Mutating a helical minibinder against the repressor AseR

A tryptophan on a short stretch of strand was the landmark of this site on AseR, a bacterial helix-turn-helix transcriptional repressor. Beside it lay a loop bearing a threonine, and farther along was a helix with a proline near its start and basic side chains beyond. All structures and binding outcomes here were computed, and none was tested by experiment.

Target sequence: MSNQDVPESDACCTPLVREPLTEDWAGDLARMFKALGDPVRLRLLSLVASHKGGEACVCDISDTFDLSQPTISHHLKVLRQAGLLDCERRGTWVYYWVVPAALRQLSAVLLVEGSAADECAEVTA

Starting binder sequence: GKYERIAKEMEREFDAMVADYMKLAHRAERRGVTEEIFDSADKVMDAREDFADAWMALKESPSDKNAKEARKRLDEAARLMGEFKKLVLAQ

Modelled complex:
Amino acid sequence: MSNQDVPESDACCTPLVREPLTEDWAGDLARMFKALGDPVRLRLLSLVASHKGGEACVCDISDTFDLSQPTISHHLKVLRQAGLLDCERRGTWVYYWVVPAALRQLSAVLLVEGSAADECAEVTA
Amino acid sequence: GKYERIAKEMEREFDAMVADYMKLAHRAERRGVTEEIFDSADKVMDAREDFADAWMALKESPSDKNAKEARKRLDEAARLMGEFKKLVLAQ
Repeated sequence: MSNQDVPESDACCTPLVREPLTEDWAGDLARMFKALGDPVRLRLLSLVASHKGGEACVCDISDTFDLSQPTISHHLKVLRQAGLLDCERRGTWVYYWVVPAALRQLSAVLLVEGSAADECAEVTA
Repeated sequence: GKYERIAKEMEREFDAMVADYMKLAHRAERRGVTEEIFDSADKVMDAREDFADAWMALKESPSDKNAKEARKRLDEAARLMGEFKKLVLAQ
């Protein structure tokens, strides 16, 4: 009967509309959504994600935002601790980039079947 | 109130420190980042994060305790910044 060996590859990527979240996944996702539930952090994430080369130096972020330095530093730390950003010290600078798997997880969880799946794999003639 | 003014003054001090850091970092990159400069920059970056946390706590929960902690962290960042500056300018 079970001839569908579809791998359970991405349980955290299963849309909400397909099955209830487990307690652990709800906790993980809530941490990411809480970090994004701030307009400044959402704009910071977008700035880093859209920056040339997919990564941004703290100096570029500071030049673009009309925010004080401790405010920027705090928000970047919140995004990093939520798993949405990663960073690396290179010489005397720190570079940030968005964690692609985190964004894919958020997108997949919110996906409504029949809309996004149709975009990627339209099967109706 | 008084805690908003205290937080704003620390913000100005920190913003000036970061501007100075950026100038020194550019100078260091042009002349070559030694291991000493790299390690000093790490300490400055850690201290900047510690201050930002304390400053944010002061803004969210104004109190003498939180103001004292934020001042402590800012003074430590300034001390480490002075060490970084000496290393960079000695090149």

The 91-residue binder had three helices. Helix 1 ran from target S68 and Q69 to target T92 and W93, helix 2 faced the target's strands and its helix from P70 to R80, and helix 3 reached target T92. Every mutation was made on the binder, in the best design so far, and judged against that incumbent.

The first design, D53->E + W55->L in helix 2, ranked worse than the start. Binder D53 had formed a salt bridge with target K77. The longer glutamate still lay against that lysine but hydrogen bonded to target H74 instead, while binder E49 picked up a bridge to K77. Leucine at 55 kept the tryptophan's contact with target P70 but not with T71. Either change could have been responsible.

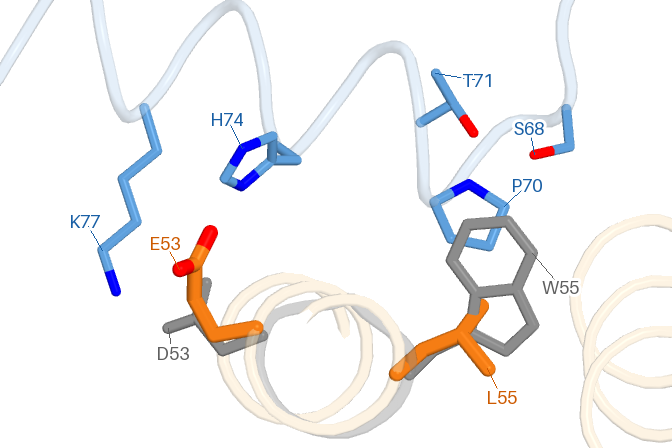
D53->E + W55->L near target P70, T71, H74 and K77, with old side chains gray, new ones orange and target residues blue. These views use one predicted model apiece and draw its polar contacts as dashes; some don't hold up in repeat predictions, and the text doesn't count them.

With D15->P + M45->S + F51->Y, computed binding went down sharply, and no reliable complex emerged. Binder D15, in helix 1, had hydrogen bonded to the backbone of target Q69, while M45 and F51 in helix 2 had covered target V94 and P70. Proline cannot make that side-chain bond and tends to disrupt helices, and the other mutations put hydroxyls into nonpolar contacts.

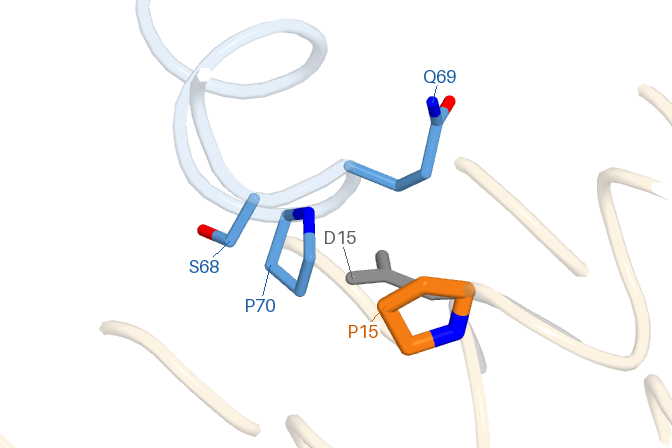
D15->P beside target S68, Q69 and P70.

E11->R + A25->D + A52->V ranked far worse. In helix 1, binder E11 had rested on target S68 and A25 on target W93, and A52 in helix 2 had met target P70 and S73. The model could not place this variant with confidence. Alanines often mark close approaches, so crowding at either one was plausible, as was a cost from reversing the charge at 11.

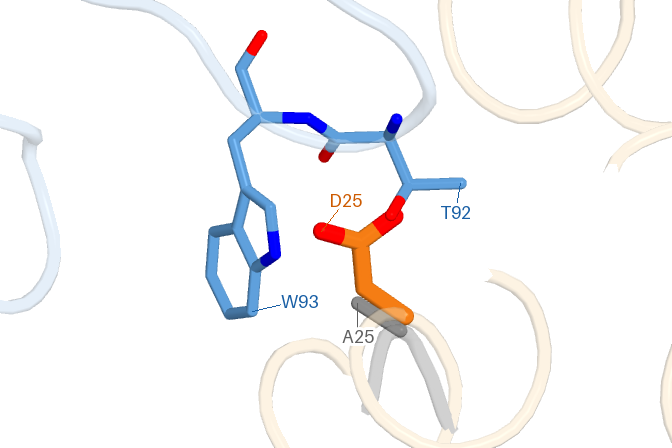
A25->D near target T92 and W93, with the variant laid onto the earlier pose.

Next came E29->S + D53->Y + F84->T, and computed binding fell steeply, leaving the binder's position uncertain. Binder E29, late in helix 1, had hydrogen bonded to both the side chain and backbone of target T92 while lying against W93. Serine was probably too short to do the same. The design also gave up the charge facing target K77 and the ring that helix 3 had set against T92.

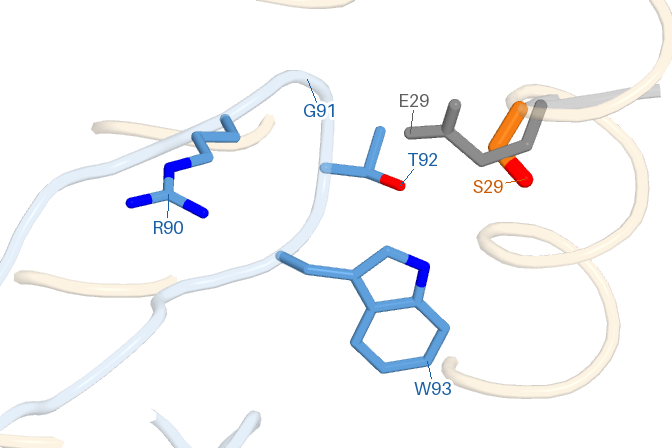
E29->S near target G91, T92 and W93, superimposed on the earlier pose.

The pair A25->M + F51->H also ranked far worse, with no dependable docking. Methionine is usually a good partner for a ring like target W93, but it needs much more room than alanine. Histidine offered target P70 a smaller, more polar face than phenylalanine had. Their effects could not be separated.

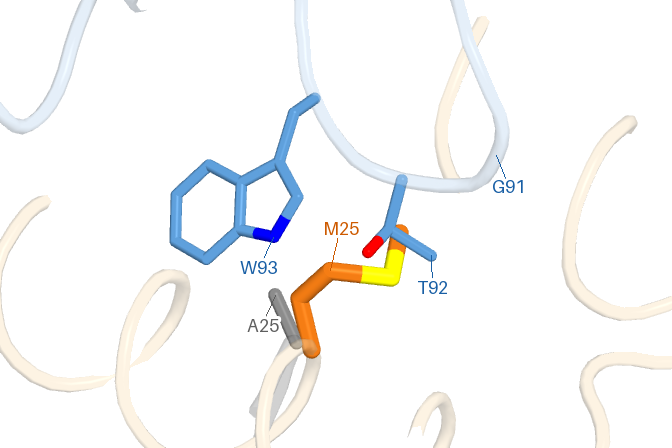
A25->M beside target T92 and W93, shown on the earlier pose.

Computed binding went down for E29->A + D46->A. The complex was still modelled, but neither alanine held on to the target. Gone were the hydrogen bonds from binder E29 to target T92 and the salt bridge from D46, in helix 2, to target R89. Binder M22 also left target C59. A new contact between binder V33 and target G91 apparently did not make up for these losses.

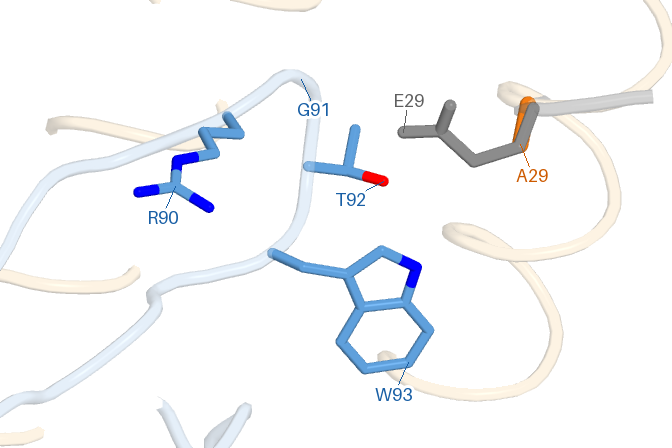
E29->A near target G91, T92 and W93.

The design E11->D + M22->F + E49->F ranked worse. At 22 in helix 1, phenylalanine kept the methionine's contacts with target C59 and W93 and added S62. The shortened acid at 11, however, only grazed target S68. In helix 2, F49 lay against target S73 and K77 but could not replace the glutamate's salt bridge to R80. A useful mutation could have been hidden in such a mixture.

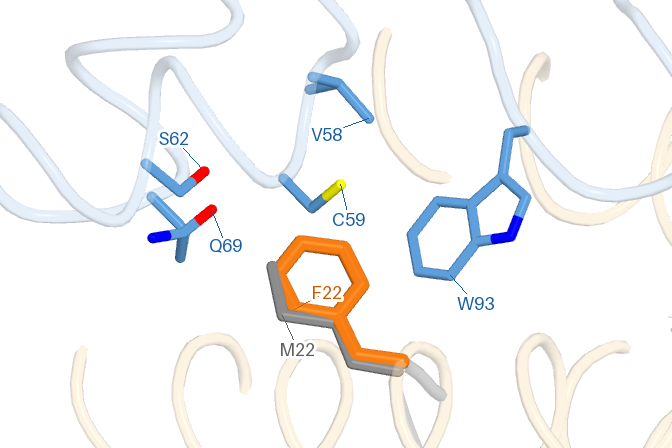
M22->F among target V58, C59, S62 and W93.

D15->L + E29->V + M56->T sent computed binding far down and gave no trustworthy complex. Nonpolar side chains replaced the acids that had hydrogen bonded helix 1 to target Q69 and T92, plausibly loosening it at both places. Threonine at 56, in helix 2, also had less reach than the methionine that had touched target H74.

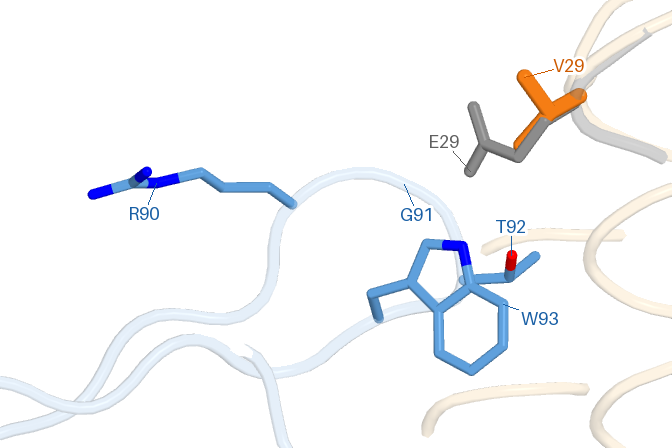
E29->V near target G91, T92 and W93, overlaid on the earlier pose.

For A28->E + F84->W, the ranking was far worse. Binder A28 in helix 1 had only brushed target T92, while F84 in helix 3 had rested against it. Both replacements were bulkier and may have crowded the threonine or the binder's own helices, though the placement was too uncertain to tell.

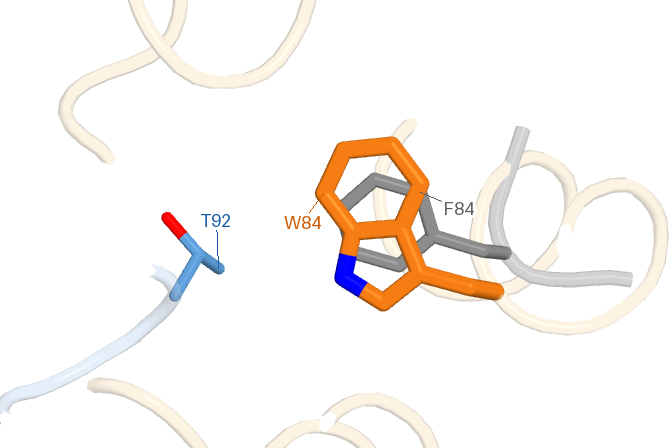
F84->W beside target T92.

With M22->F + R48->H, computed binding went up. Binder F22 spread across target V58, C59, S62 and W93, a broader patch than methionine had covered, and binder M45 gained contact with target T92 and W93. In helix 2, R48 had scarcely reached target Q69 and S73, and histidine made no lasting contact. The flat ring plausibly suited this largely nonpolar patch, but F22 had also appeared in a design that ranked worse, and removing a positive charge near a basic target surface may have mattered. Both mutations were carried forward in the new incumbent.

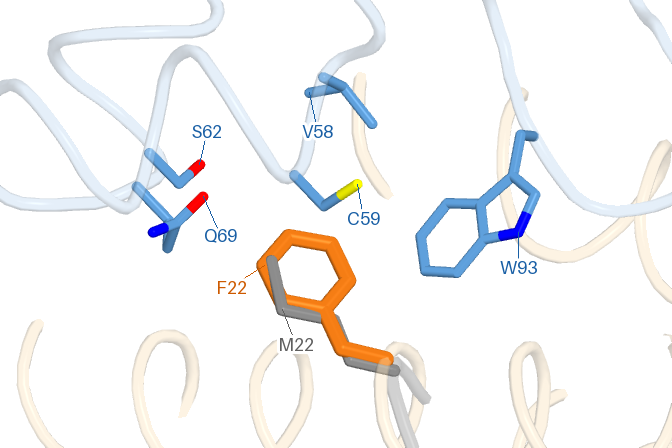
M22->F with target V58, C59, S62, Q69 and W93.

D15->N + A25->L ranked far worse than this incumbent, and no convincing complex formed in the model. Binder D15 had touched target S68 and bonded to the Q69 backbone, and asparagine kept its size but not its charge. Binder A25 had sat against target W93, close enough for its backbone to hydrogen bond to T92. Leucine may have been too large for that gap.

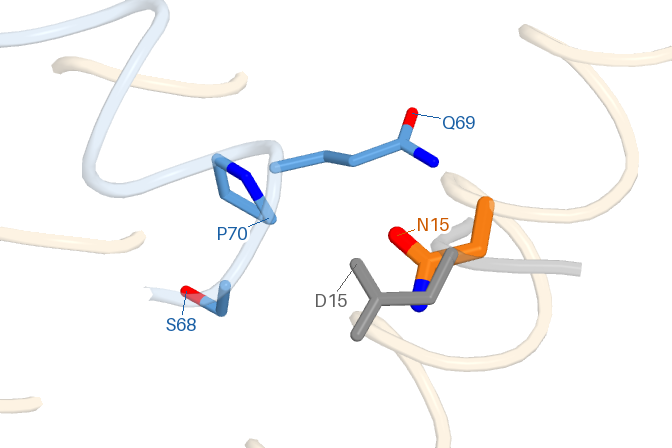
D15->N beside target S68, Q69 and P70.

Computed binding dropped heavily with E29->Y + D53->R + W55->L, and the docking was unresolved. Tyrosine replaced the carboxylate that had held target T92, arginine put a like charge opposite target K77, and leucine offered less surface to target P70. The first two seemed the likelier liabilities on chemical grounds.

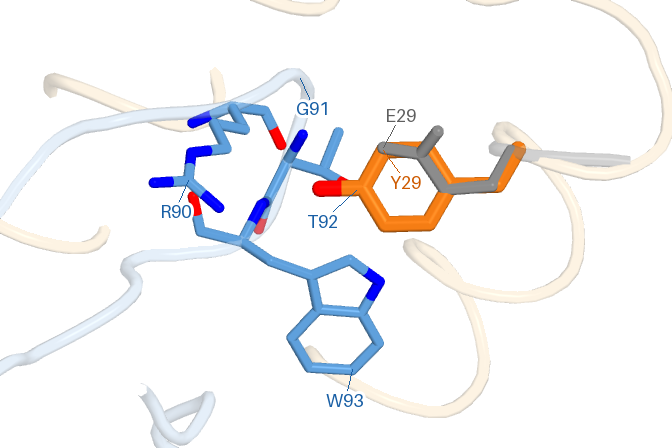
E29->Y near target G91, T92 and W93, placed on the earlier pose.

The combination F14->A + D42->S + M45->H ranked better. Alanine at 14, in helix 1, kept the contact with target P70 but let go of Q69. In helix 2, serine at 42 gave up a salt bridge to target R89, and histidine at 45 touched only target V94, where methionine had also reached R89, T92 and W93. Yet target R89 gained hydrogen bonds to binder Y21 and the backbone of binder A41, and binder V33 met target G91. The changes may have let the arginine settle among new partners, although no single mutation could be credited. All three passed into the new incumbent.

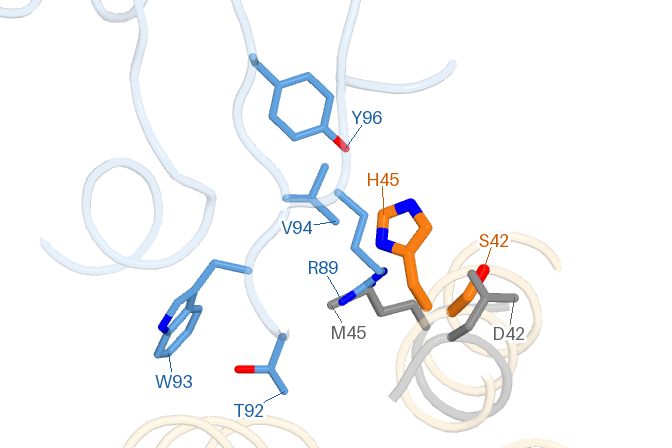
M45->H + D42->S near target R89, T92, W93 and V94.

E29->K + H45->L + E49->D brought computed binding down. Lysine lost the hydrogen bonds to target T92 and barely reached W93. Leucine lay against target R89 instead of V94, and R89 traded its bonds with binder Y21 and A41 for bonds with S42 and the F38 backbone. Aspartate at 49 bonded to target S73, apparently too short to keep the salt bridge with R80.

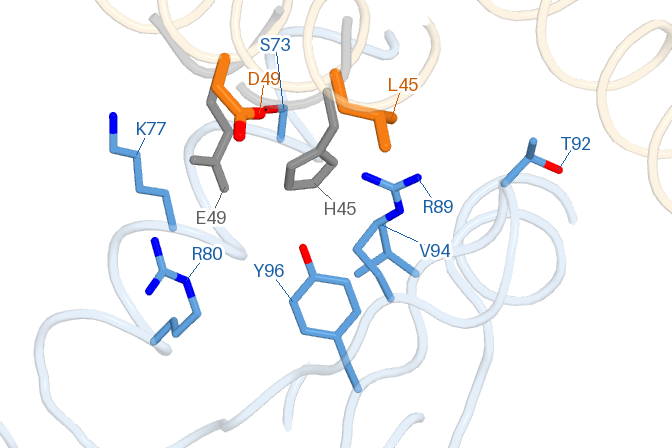
E49->D + H45->L near target S73, K77, R80, R89 and V94.

After E29->D + A41->E, the ranking was far worse and the modelled position unreliable. Aspartate preserved the charge at 29 but shortened its reach toward target T92. Binder A41, in helix 2, had lain against that same threonine with its backbone bonded to target R89, so a glutamate there may simply not have fitted.

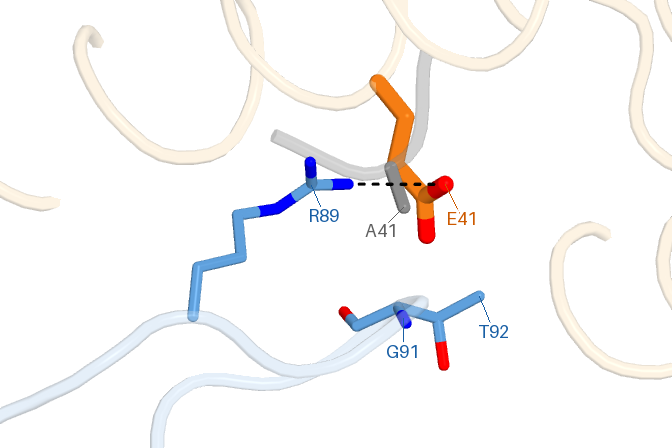
A41->E near target R89, G91 and T92.

Computed binding went far down with E11->Q + A25->R + F51->L, which could not be docked confidently. Glutamine removed the charge from a side chain hydrogen bonded to target S68, and leucine took away the ring on target P70. Arginine was another large replacement for the alanine next to target W93, consistent with a lack of space there.

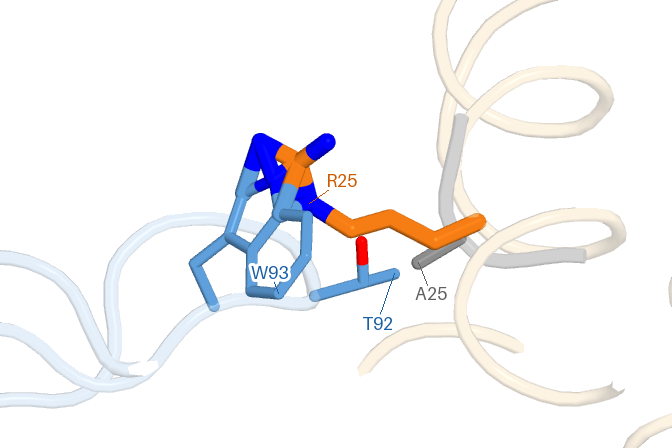
A25->R beside target T92 and W93.

A14->R + H45->N ranked far worse, even though a complex was still modelled. Arginine touched target Q69 as well as P70 and hydrogen bonded to S73, whereas asparagine hardly reached target V94. Elsewhere, binder Y21 and A41 lost their bonds to target R89, and binder H48 lost a contact it had by then made with target Q69. New contacts at one position had evidently come with losses across the interface.

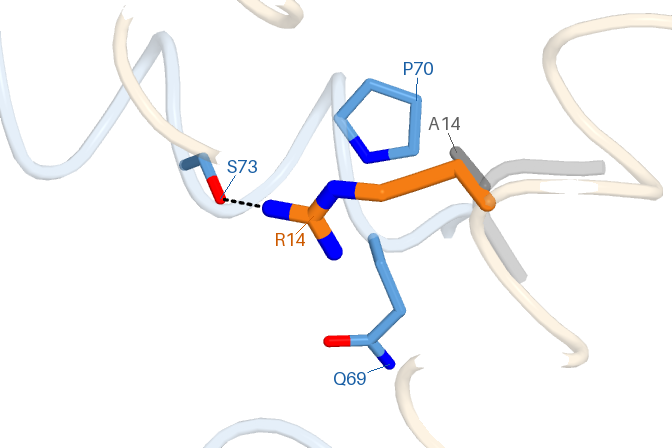
A14->R near target Q69, P70 and S73.

With F38->Q + W55->L, both in helix 2, computed binding stayed about level. Glutamine lay against target R89 and G91 as phenylalanine had. Leucine again kept target P70 and dropped T71, while binder H48 gained P70 and binder Y21 lost its bond to R89. Neither large aromatic seemed essential in this background, but the incumbent was retained.

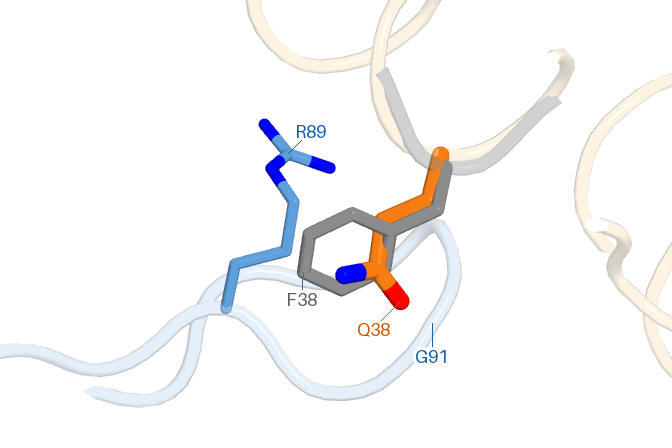
F38->Q beside target R89 and G91.

The design D15->F + A25->K ranked far worse and yielded no credible complex. Phenylalanine could not supply the aspartate's hydrogen bond to the backbone of target Q69, and lysine put a long, charged chain where a methyl group had met target W93. Both explanations fitted the earlier variants at these positions.

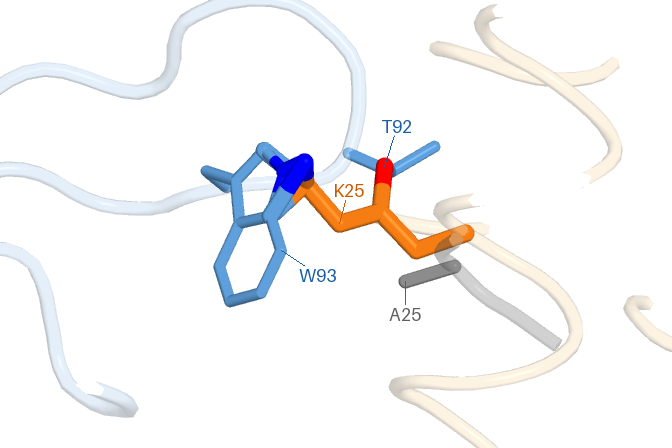
A25->K beside target T92 and W93.

The best design overall therefore carried F14->A + M22->F + D42->S + M45->H + R48->H. It ranked far better than the start, and its interface was predicted with confidence.

Final binder sequence: GKYERIAKEMEREADAMVADYFKLAHRAERRGVTEEIFDSASKVHDAHEDFADAWMALKESPSDKNAKEARKRLDEAARLMGEFKKLVLAQ

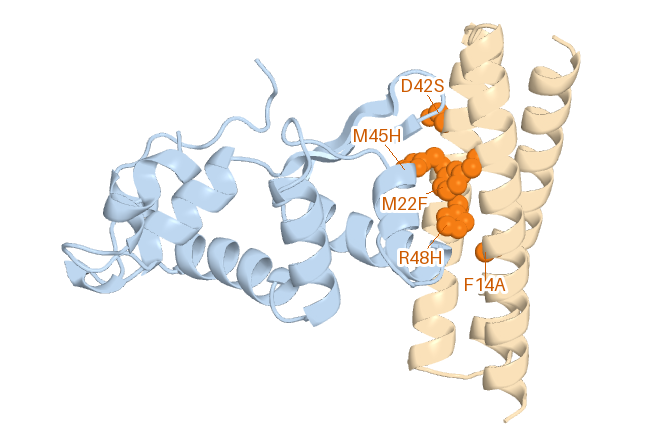
The final complex, with the target pale blue, the binder pale orange and side chains that differ from the start as orange spheres.

Because mutations always came in groups, the lessons were patterns and not proofs. Around target T92 and W93, the predictions favored a binder with glutamate at 29 to hydrogen bond to the threonine, alanine at 25 to allow a close approach, and phenylalanine at 22 to span target C59, S62 and W93. Every design that replaced binder E29 or A25 ranked lower, as did those altering A41 or F84 beside the threonine.

Near target S68, Q69 and P70, the predictions favored glutamate at binder 11, aspartate at 15, and nonpolar cover from F51 and A52, with alanine sufficient at 14. Binder E49 and D53 supplied acids for target R80 and K77. Target R89 could do without the salt bridge from binder 42 in a design where H45 lay on target V94 and the arginine bonded to binder Y21 and the A41 backbone. Binder positions 38 and 55 looked more forgiving. The computed results argued against adding bulk at the closely fitted alanines, shortening or neutralizing the acids at 11, 15, 29 and 49, and setting positive charge against the target's basic helix.